Designing an antibody against a Bordetella pertussis FxLYD domain-containing protein

This site asks an antibody to handle several kinds of chemistry at once: strand backbone with hydrogen-bonding groups to satisfy, a patch of nonpolar side chains, and a polar loop bearing lysine and arginine. The target is an FxLYD domain-containing protein from Bordetella pertussis, possibly just one domain of it. All structures and binding effects here are computed, and however believable, none has been measured.

Target sequence: MTGSLSNQGAKRIGRAWVVFALYDSQGREIGRVKEQSIGPIAPGEIWQIRSTTPQPFERFSAIEIKAE

Starting antibody Fv: VH: QVQLQESGPGLVKPSETLSLTCTVSGGSVSSGNSDWGWIRQPPGKGLEWIGSIFYSGSADYNPSLKSRVTISVDTSKNQFSLKMNSMTAADTAVYYCARGRLVFYQNDEPYDPDDGIYWGQGTLVTVSS VL: QSALTQPPSVSGAPGQRVAISCTGSSAIIGPGSGVHWYQQLPRTAPKLLIYGNSHRASGVPDRFSGSQSGTSASLVITGLQPEDEADYFCQSSDSSTDAVVFGTGTKVTVL

Folding the sequences together gives this model.
């Protein structure tokens, strides 16, 4: 899974989490993967996410995004 | 859709404290992917960021204003607020509240379809004796 | 310092292309930064046009586009329309202070 998480706010984010849901060819959810930022994300900063899983899947979506 | 509305006095005397409230509807100030901010614009001039807050109470402030600004959140009322001490004529401006957020992109497409209104309509605050 | 510089004004005839630059130090615009662009019609709140350098906000026509390269960002309006006459502001943050910084603003005039 690849994508970008952008801090479109004005607060410095100490840590961020993204939960990806994985789907098969029939649209069923078959797994979840959680990614956590290594360091803080400043206002306007973009975190490039490269997430890997051994589980085969057809599609993914970001279903939860949190910051502290 | 999330909507923001500023409320508070339009006239403040010099040296007094400005108190403004932003009411959030169609969403929650407790959202873990949003921050809540205040921006001002003196008449005919540019925009100045005042500060922003997470629902946790963690706030960041413009360094030039930090000594006299406090932002707070009230999750029970779904509101956040600005207090600014020691007002002067130079503080006359339109004050906006705004929502910022974390946005995820896939293939340069934003995943989150809710990218609605980020700013309130603003409220003019005049500092005059 | 901490300023984002925009031209004070640009103009174009209907149907033409105009470009607005937004230039700052490497602490304000650089790799990993996300520049926003706002349109402000007279006596109204700013409206988000572009976020994260190049993503159009909901309902924004595709004749608006944004980009970032080096220490500069650009907003381009193609097919200029009379309703595009407004003030335009960029926004970024200063990585040294984490403060949000707005550009100086550009008035677009449609001739």
């Amino acid at each position: 899974m690849t994508g970008s998480l952008s801090n479109q706010g004005a607060k410095r984010i100490g840590r961020a989490w993204v939960v990806f849901a994985l789907y098969d060819s029939q649209g069923r959810e078959i797994g979840r993967v959680k990614e956590q930022s290594i360091g803080p994300i400043a206002p306007g900063e973009i975190w490039q996410i490269r997430s890997t899983t051994p589980q085969p899947f057809e599609r993914f979506s970001a279903i939860e995004i949190k910051a502290e | 859709q999330v909507q923001l509305q500023e409320s508070g006095p339009g006239l403040v005397k010099p040296s007094e404290t400005l108190s403004l409230t932003c009411t959030v509807s169609g969403g929650s100030v407790s959202s873990g992917n949003s921050d809540w901010g205040w921006i001002r614009q003196p008449p005919g001039k540019g925009l100045e960021w005042i500060g922003s807050i997470f629902y946790s109470g963690s706030a960041d402030y413009n360094p030039s204003l930090k000594s006299r600004v406090t932002i707070s959140v009230d999750t029970s009322k779904n509101q956040f607020s600005l207090k600014m001490n020691s007002m002067t004529a130079a503080d006359t401006a339109v004050y906006y509240c705004a929502r910022g957020r974390l946005v995820f992109y896939q293939n340069d497409e934003p995943y989150d379809p809710d990218d609605g209104i980020y700013w309130g309509q603003g409220t003019l605050v005049t500092v005059s004796s | 310092q901490s300023a984002l510089t925009q031209p004070p004004s640009v103009s174009g005839a209907p149907g033409q292309r105009v470009a607005i630059s937004c230039t700052g130090s490497s602490a304000i615009i650089g790799p990993g930064s996300g520049v926003h662009w706002y349109q402000q019609l007279p006596r109204t709140a700013p409206k988000l046009l572009i976020y994260g350098n190049s993503h159009r906000a909901s309902g924004v026509p595709d004749r608006f586009s944004g980009s970032q390269s080096g220490t500069s960002a650009s907003l381009v309006i193609t097919g200029l329309q009379p309703e595009d006459e407004a003030d335009y502001f960029c926004q970024s943050s200063d990585s040294s202070t984490d403060a949000v910084v707005f550009g100086t603003g550009t008035k677009v005039t449609v001739l």

Numbering runs sequentially along each chain, with no antibody scheme. Antibody residues are labelled heavy or light, and unlabelled residues are the target's. Each mutant is made from, and compared with, the best design so far.

Mutant 1. Heavy F104Y is predicted to leave the stability of the complex about the same, and is not kept. In CDR-H3, heavy Phe104 lies against Gly3, Ser4, Phe20, Ile49, Phe60 and Ala62. Tyrosine keeps much of this packing and hydrogen-bonds to the Thr2 backbone, trading Ser4 and Phe60 for Leu5 and Ile65. The gains and losses seem to cancel.

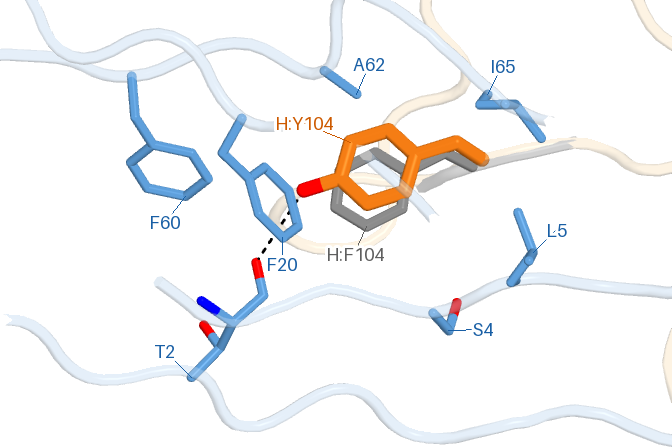
Heavy F104Y near the target's Thr2, Phe20 and Phe60, with the old side chain gray, the new one orange and target residues blue. These views use one predicted model apiece and draw its polar contacts as dashes; only those that persist from model to model count as bonds in the text.

Mutant 2. Together, heavy D35L and light G32D are predicted to destabilize the complex severely, and both are dropped. Heavy Asp35 in CDR-H1 hydrogen-bonds to the backbone of Ala10 and Lys11, which a leucine side chain cannot do. Light Gly32 in CDR-L1 pairs with the Ile46 backbone. The mutant has no reliable modelled arrangement, so the blame cannot be divided.

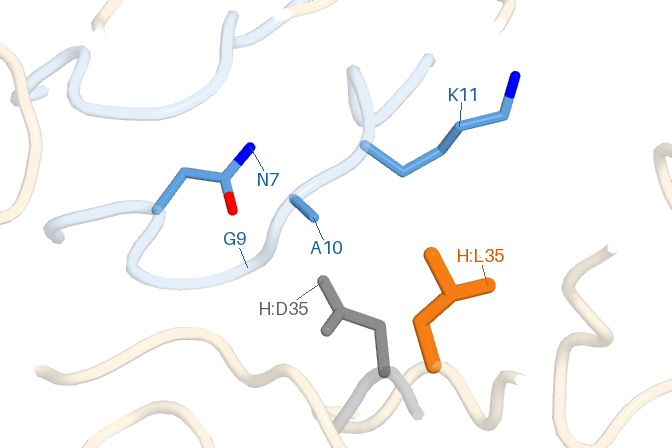
Heavy D35L beside the target's Gly9, Ala10 and Lys11.

Mutant 3. Heavy G32L with heavy G100R is predicted to destabilize the complex greatly, and the pair is discarded. Heavy Gly32 makes a backbone hydrogen bond with Ala67, while heavy Gly100 in CDR-H3 only grazes Gln8 and Gly9. Large side chains in place of glycines may crowd the interface, but the mutant's placement is too uncertain to tell.

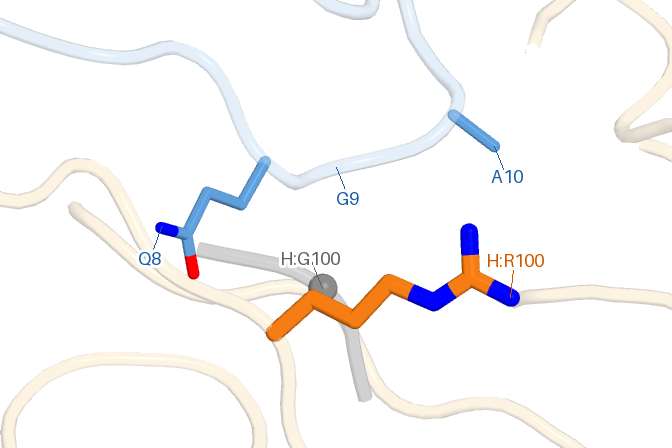
Heavy G100R beside the target's Gln8, Gly9 and Ala10.

Mutant 4. Light S96I makes no appreciable difference to predicted stability, so the starting design stays. Neither serine nor isoleucine at this CDR-L3 position has a lasting contact with the target, so the added nonpolar surface apparently finds no partner.

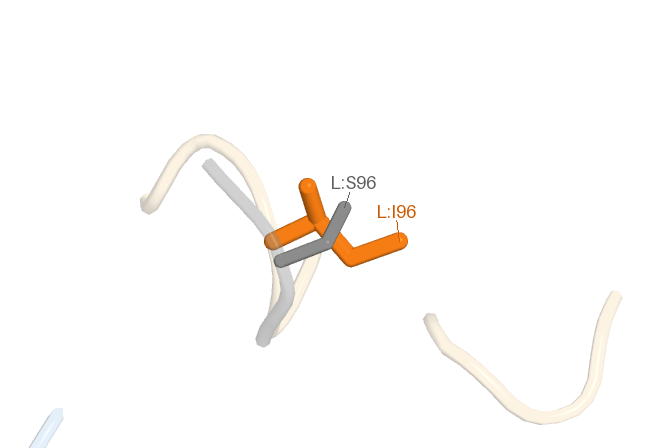
Light S96I, with no target residue close enough to draw.

Mutant 5. Heavy D115S with light I28L is predicted to stabilize the complex, and this becomes the best design so far. Neither position, in CDR-H3 and CDR-L1 respectively, steadily touches the target before or after. Elsewhere, heavy Asn33 gains a hydrogen bond to the Ile65 backbone and heavy Phe54 reaches Ala67, while other contacts lapse. The contacts offer no clear explanation, and the effect may be indirect.

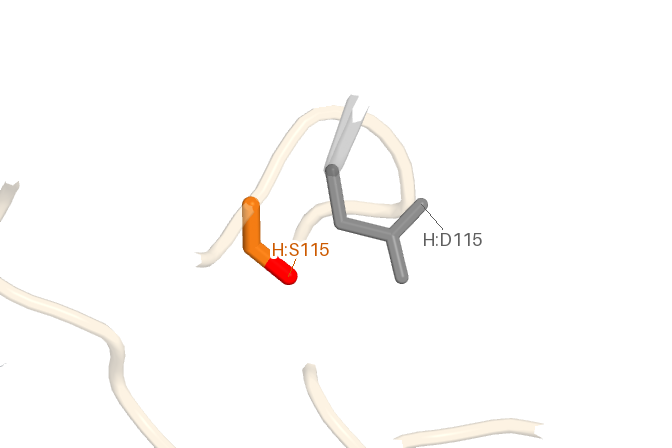
Heavy D115S, with no target residue near enough to show.

Mutant 6. Heavy Y111E is predicted to stabilize the complex, and is carried forward. Like the tyrosine, this CDR-H3 glutamate rests on Ser61 and Ala62, but it adds a hydrogen bond to the Ala62 backbone. Heavy Gln106 also gains one to the Phe60 backbone, and heavy Phe104 reaches Leu5. A carboxylate is a good acceptor for an exposed backbone amide, and may help anchor the loop here.

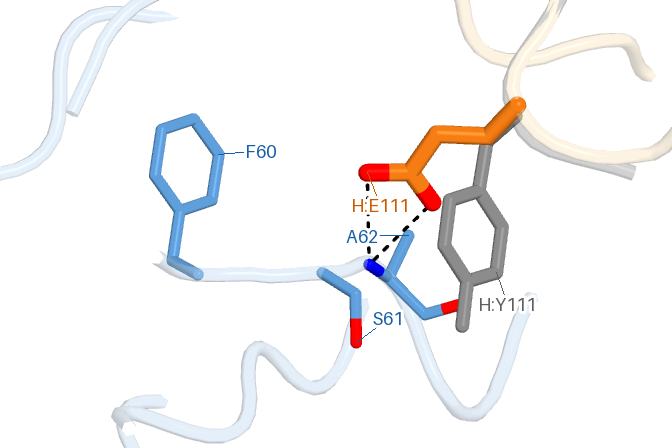
Heavy Y111E beside the target's Phe60, Ser61 and Ala62.

Mutant 7. With heavy V103F and heavy E111T, the prediction is a strongly destabilized complex, and neither is kept. Heavy Phe103 retains the valine's backbone bond with Ser6 and its packing on Gln8. Heavy Thr111, shorter than glutamate, loses hold of Ser61 and Ala62. That lost anchor is a plausible cause, though the bulkier ring may contribute.

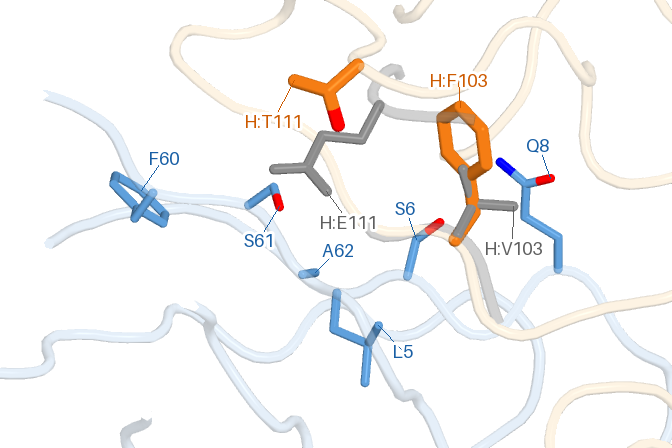
Heavy V103F and E111T with the target's Ser6, Gln8, Ser61 and Ala62.

Mutant 8. Heavy D35L alone is predicted to destabilize the complex, so the aspartate stays. Leucine still lies against Gly9 and Lys11 and also touches Ile13, but the hydrogen bonds to the Ala10 and Lys11 backbone disappear. Extra nonpolar contact seems a poor substitute for an acceptor facing this loop.

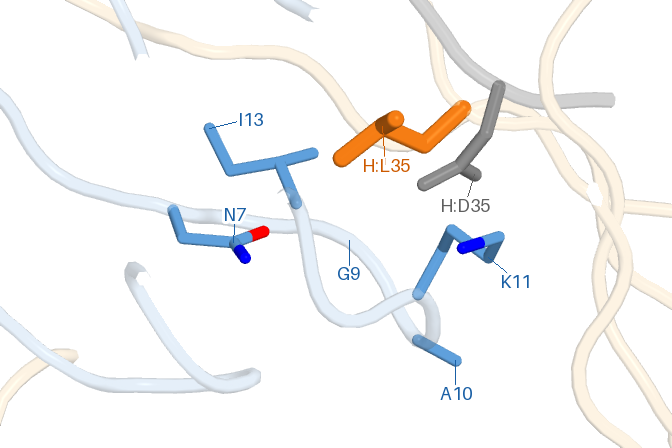
Heavy D35L among the target's Gly9, Ala10, Lys11 and Ile13.

Mutant 9. Heavy D60E and heavy Y105I are jointly predicted to destabilize the complex, and are set aside. Heavy Asp60 in CDR-H2 forms a salt bridge with Lys11, which the longer glutamate loses despite its identical charge. Heavy Ile105 keeps the backbone bond with Ser4 but gives up the tyrosine's packing on Ser6 and hydrogen bond to Gln8. Either loss could matter.

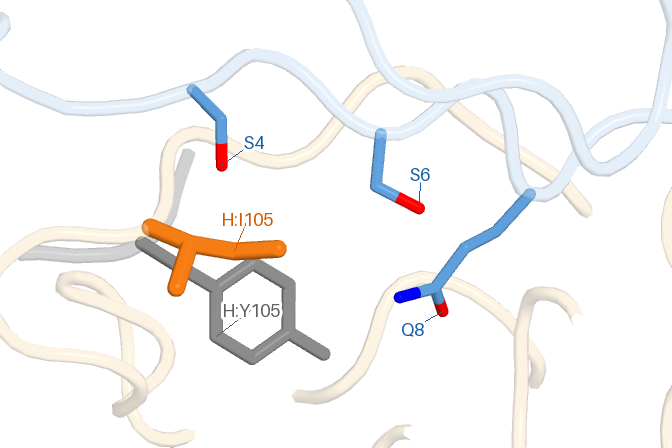
Heavy Y105I beside the target's Ser4, Ser6 and Gln8.

Mutant 10. Combining heavy F104Y with light G34P is predicted to destabilize the complex, and the best design so far stands. The tyrosine again bonds to the Thr2 backbone but leaves Leu5 and Phe60, and heavy Gln106 loses its bond to Phe60. In CDR-L1, proline packs on Gly44 and Glu45, where glycine only brushed Gly44. Since F104Y alone was roughly neutral, the rigid proline is suspect, although the surrounding design has since changed.

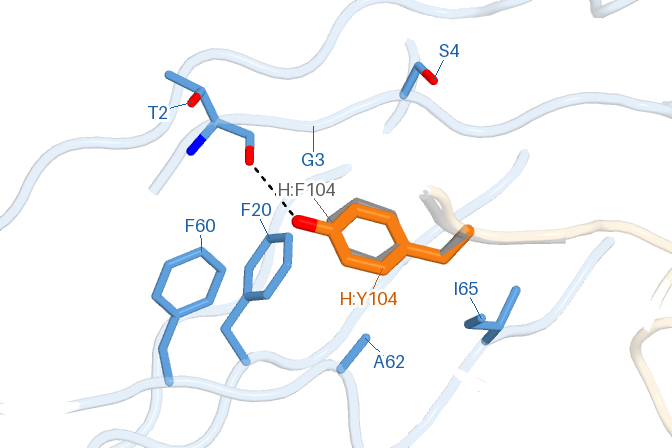
Heavy F104Y near the target's Thr2, Phe20, Phe60 and Ala62.

Mutant 11. Heavy S52R is predicted to destabilize the complex, and is not adopted. This CDR-H2 position touches Lys11 as either residue. With arginine, heavy Asp35 loses its bonds to the Ala10 and Lys11 backbone, while the light chain gains polar contacts along that loop. A positive charge beside Lys11 may repel it and unsettle the aspartate.

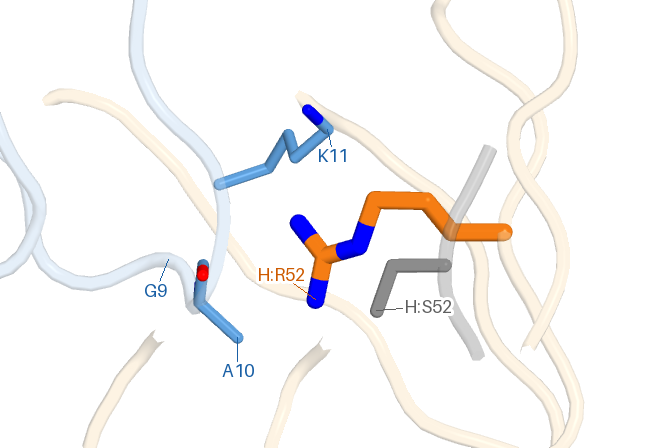
Heavy S52R beside the target's Gly9, Ala10 and Lys11.

Mutant 12. Heavy G32I with heavy S52Y is predicted to stabilize the complex, and both are carried forward. Heavy Tyr52 packs on Ala10, where serine touched Lys11. Heavy Ile32 gives up the backbone bond with Ala67 and only skims Ile65. Light Tyr51 gains Ile46, while heavy Asp35 and heavy Asp60 lose contacts with Lys11. An uncharged ring may suit the small Ala10, but neither change can be credited alone.

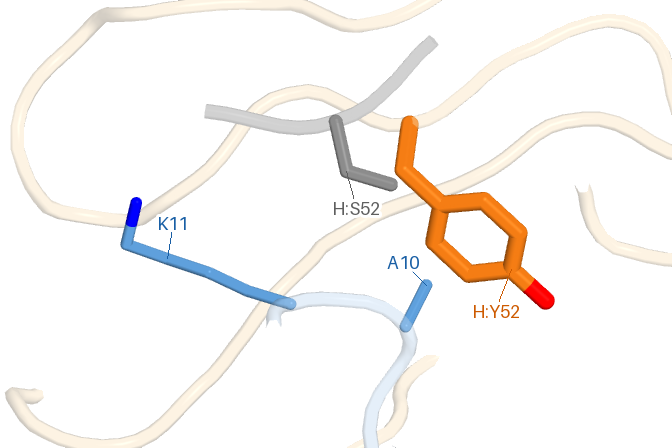
Heavy S52Y beside the target's Ala10 and Lys11.

Mutant 13. Light H36N plus light S95E is predicted to destabilize the complex sharply, and both are dropped. Light His36 in CDR-L1 brushes Asn7, Gln8 and Gly44, and asparagine brushes only Gly44. Light Glu95 in CDR-L3 keeps the serine's backbone hydrogen bond to Arg12 without adding a salt bridge. These small shifts do not explain so large an effect.

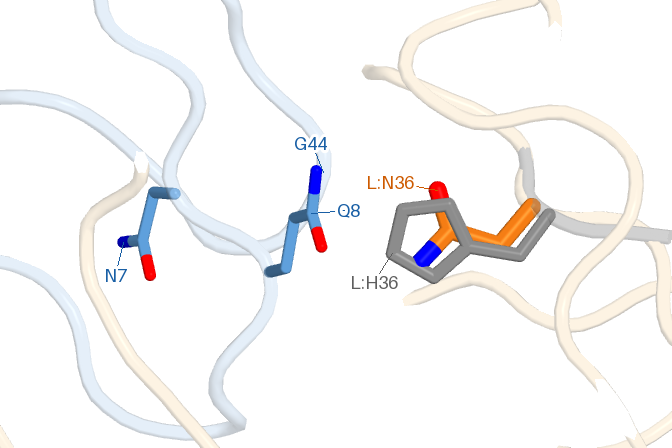
Light H36N near the target's Asn7, Gln8 and Gly44.

Mutant 14. For heavy L102N with heavy F104I, a large destabilization is predicted, and the pair is discarded. Heavy Leu102 packs on Leu5 and Asn7, near the nonpolar patch covered by heavy Phe104. Making one polar and the other smaller probably weakens this packing, but no dependable bound structure emerges.

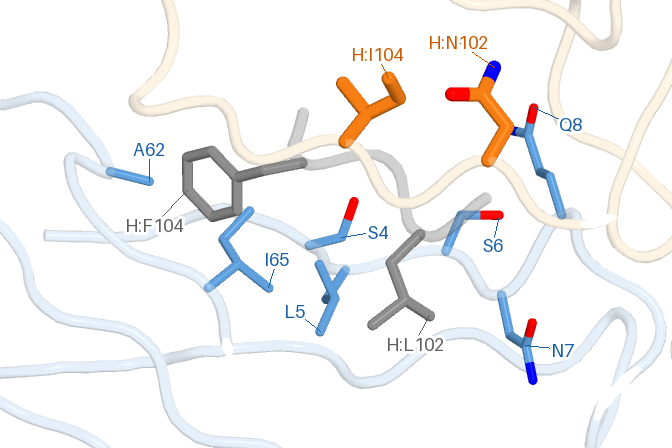
Heavy F104I and L102N laid onto the earlier design's pose, near the target's Leu5, Asn7, Ala62 and Ile65.

Mutant 15. Heavy D35L with heavy R101E is predicted to destabilize the complex heavily, and neither is kept. Leucine loses the aspartate's packing on Gly9 and Ala10 and its bond to the Ala10 backbone, hardly touching Lys11 and Ile13 instead. Heavy Glu101 in CDR-H3 preserves the arginine's backbone bond with Gln8. Given mutant 8, the leucine probably accounts for at least part of the loss.

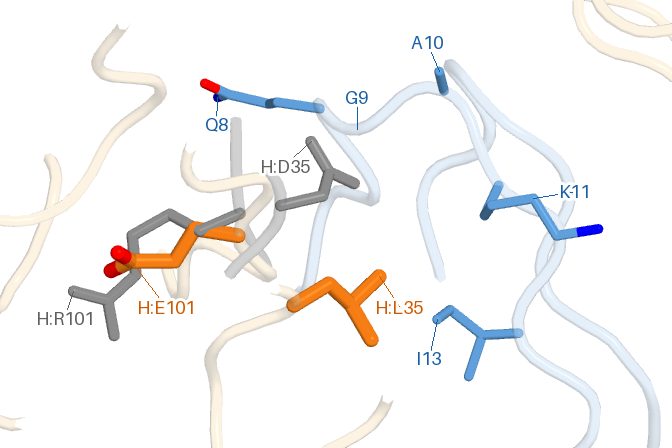
Heavy R101E and D35L along the target's Gln8, Gly9, Ala10 and Lys11.

Mutant 16. Heavy Q106I is predicted to destabilize the complex, so the glutamine remains. Isoleucine still touches Phe60 but cannot hydrogen-bond to its backbone. Heavy Phe104 also loses Phe60, and heavy Glu111 loses Ser61. The glutamine's amide appears to help seat CDR-H3 along this strand.

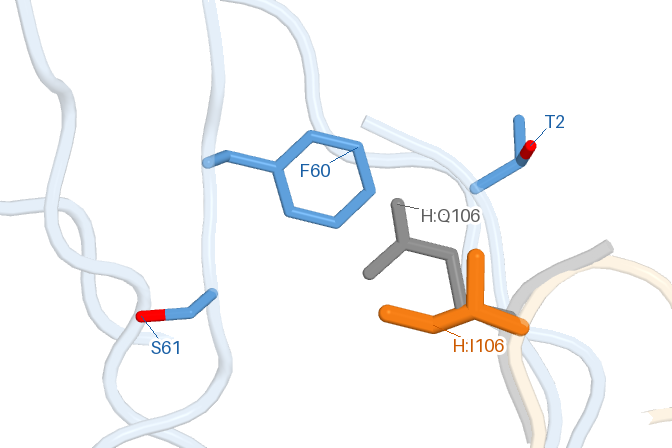
Heavy Q106I near the target's Thr2, Phe60 and Ser61.

Mutant 17. On its own, heavy F104I is predicted to destabilize the complex greatly, and is not kept. Isoleucine touches Leu5, Val18, Ala62 and Ile65, but abandons Gly3, Ser4, Phe20, Ile49 and Phe60. Because tyrosine was tolerated alone, the patch seems to need the reach and flat face of an aromatic ring.

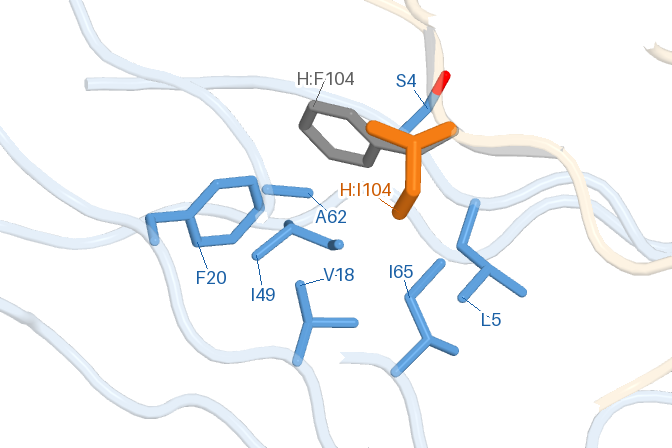
Heavy F104I among the target's Leu5, Val18, Phe20, Ile49 and Ala62.

Mutant 18. Heavy R101E with heavy V103T leaves predicted stability essentially unchanged, and the best design so far stays. Both backbone bonds, to Gln8 and Ser6 respectively, survive, though threonine loses the valine's packing on Gln8. These positions seem to work largely through their main chain, which would explain why even a charge reversal is tolerated.

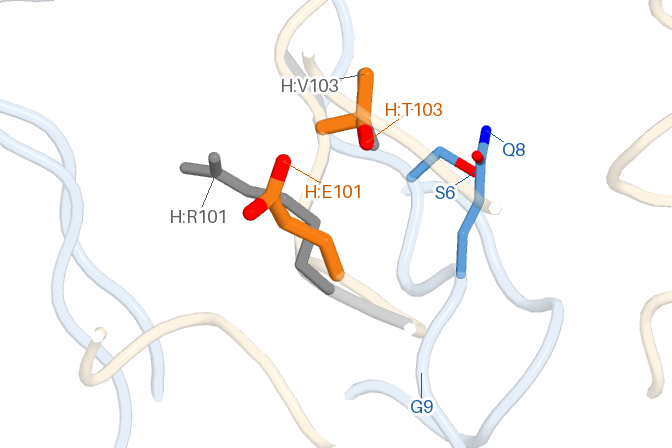
Heavy V103T and R101E beside the target's Ser6, Gln8 and Gly9.

The best design overall is mutant 12, which carries heavy G32I, S52Y, Y111E and D115S and light I28L. It is predicted to form a far more stable complex than the starting antibody, with a confidently modelled interface.

Final antibody Fv: VH: QVQLQESGPGLVKPSETLSLTCTVSGGSVSSINSDWGWIRQPPGKGLEWIGYIFYSGSADYNPSLKSRVTISVDTSKNQFSLKMNSMTAADTAVYYCARGRLVFYQNDEPEDPDSGIYWGQGTLVTVSS VL: QSALTQPPSVSGAPGQRVAISCTGSSALIGPGSGVHWYQQLPRTAPKLLIYGNSHRASGVPDRFSGSQSGTSASLVITGLQPEDEADYFCQSSDSSTDAVVFGTGTKVTVL

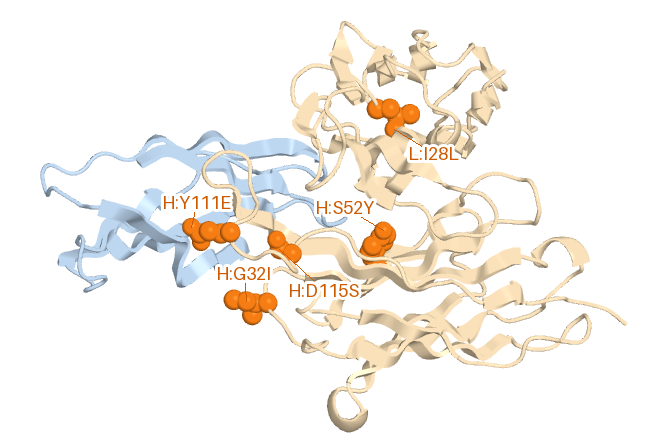
The whole final complex, with the target pale blue, the antibody pale orange and side chains that differ from the start as orange spheres.

The predictions favor a CDR-H3 that pairs with the backbone of Ser4, Ser6 and Gln8 through heavy positions 105, 103 and 101, and lays an aromatic ring from heavy 104 over Phe20, Ile49, Phe60 and Ala62. They favor hydrogen-bonding side chains facing exposed backbone: heavy Asp35 at Ala10, heavy Gln106 at Phe60 and heavy Glu111 at Ala62. Heavy Leu102, Tyr105 and Tyr52 add packing, though none was varied from or to its final residue in isolation. The light chain covers Pro43 and Ile46, and light Asp98 forms a salt bridge with Arg12.

The predictions disfavor replacing the aspartate or glutamine anchors with aliphatic residues, removing the ring at heavy 104, or putting arginine beside Lys11 at heavy 52. The changes at heavy 100 and light 32, 34, 36 and 95 fare poorly only in pairs, so their separate predicted costs remain open.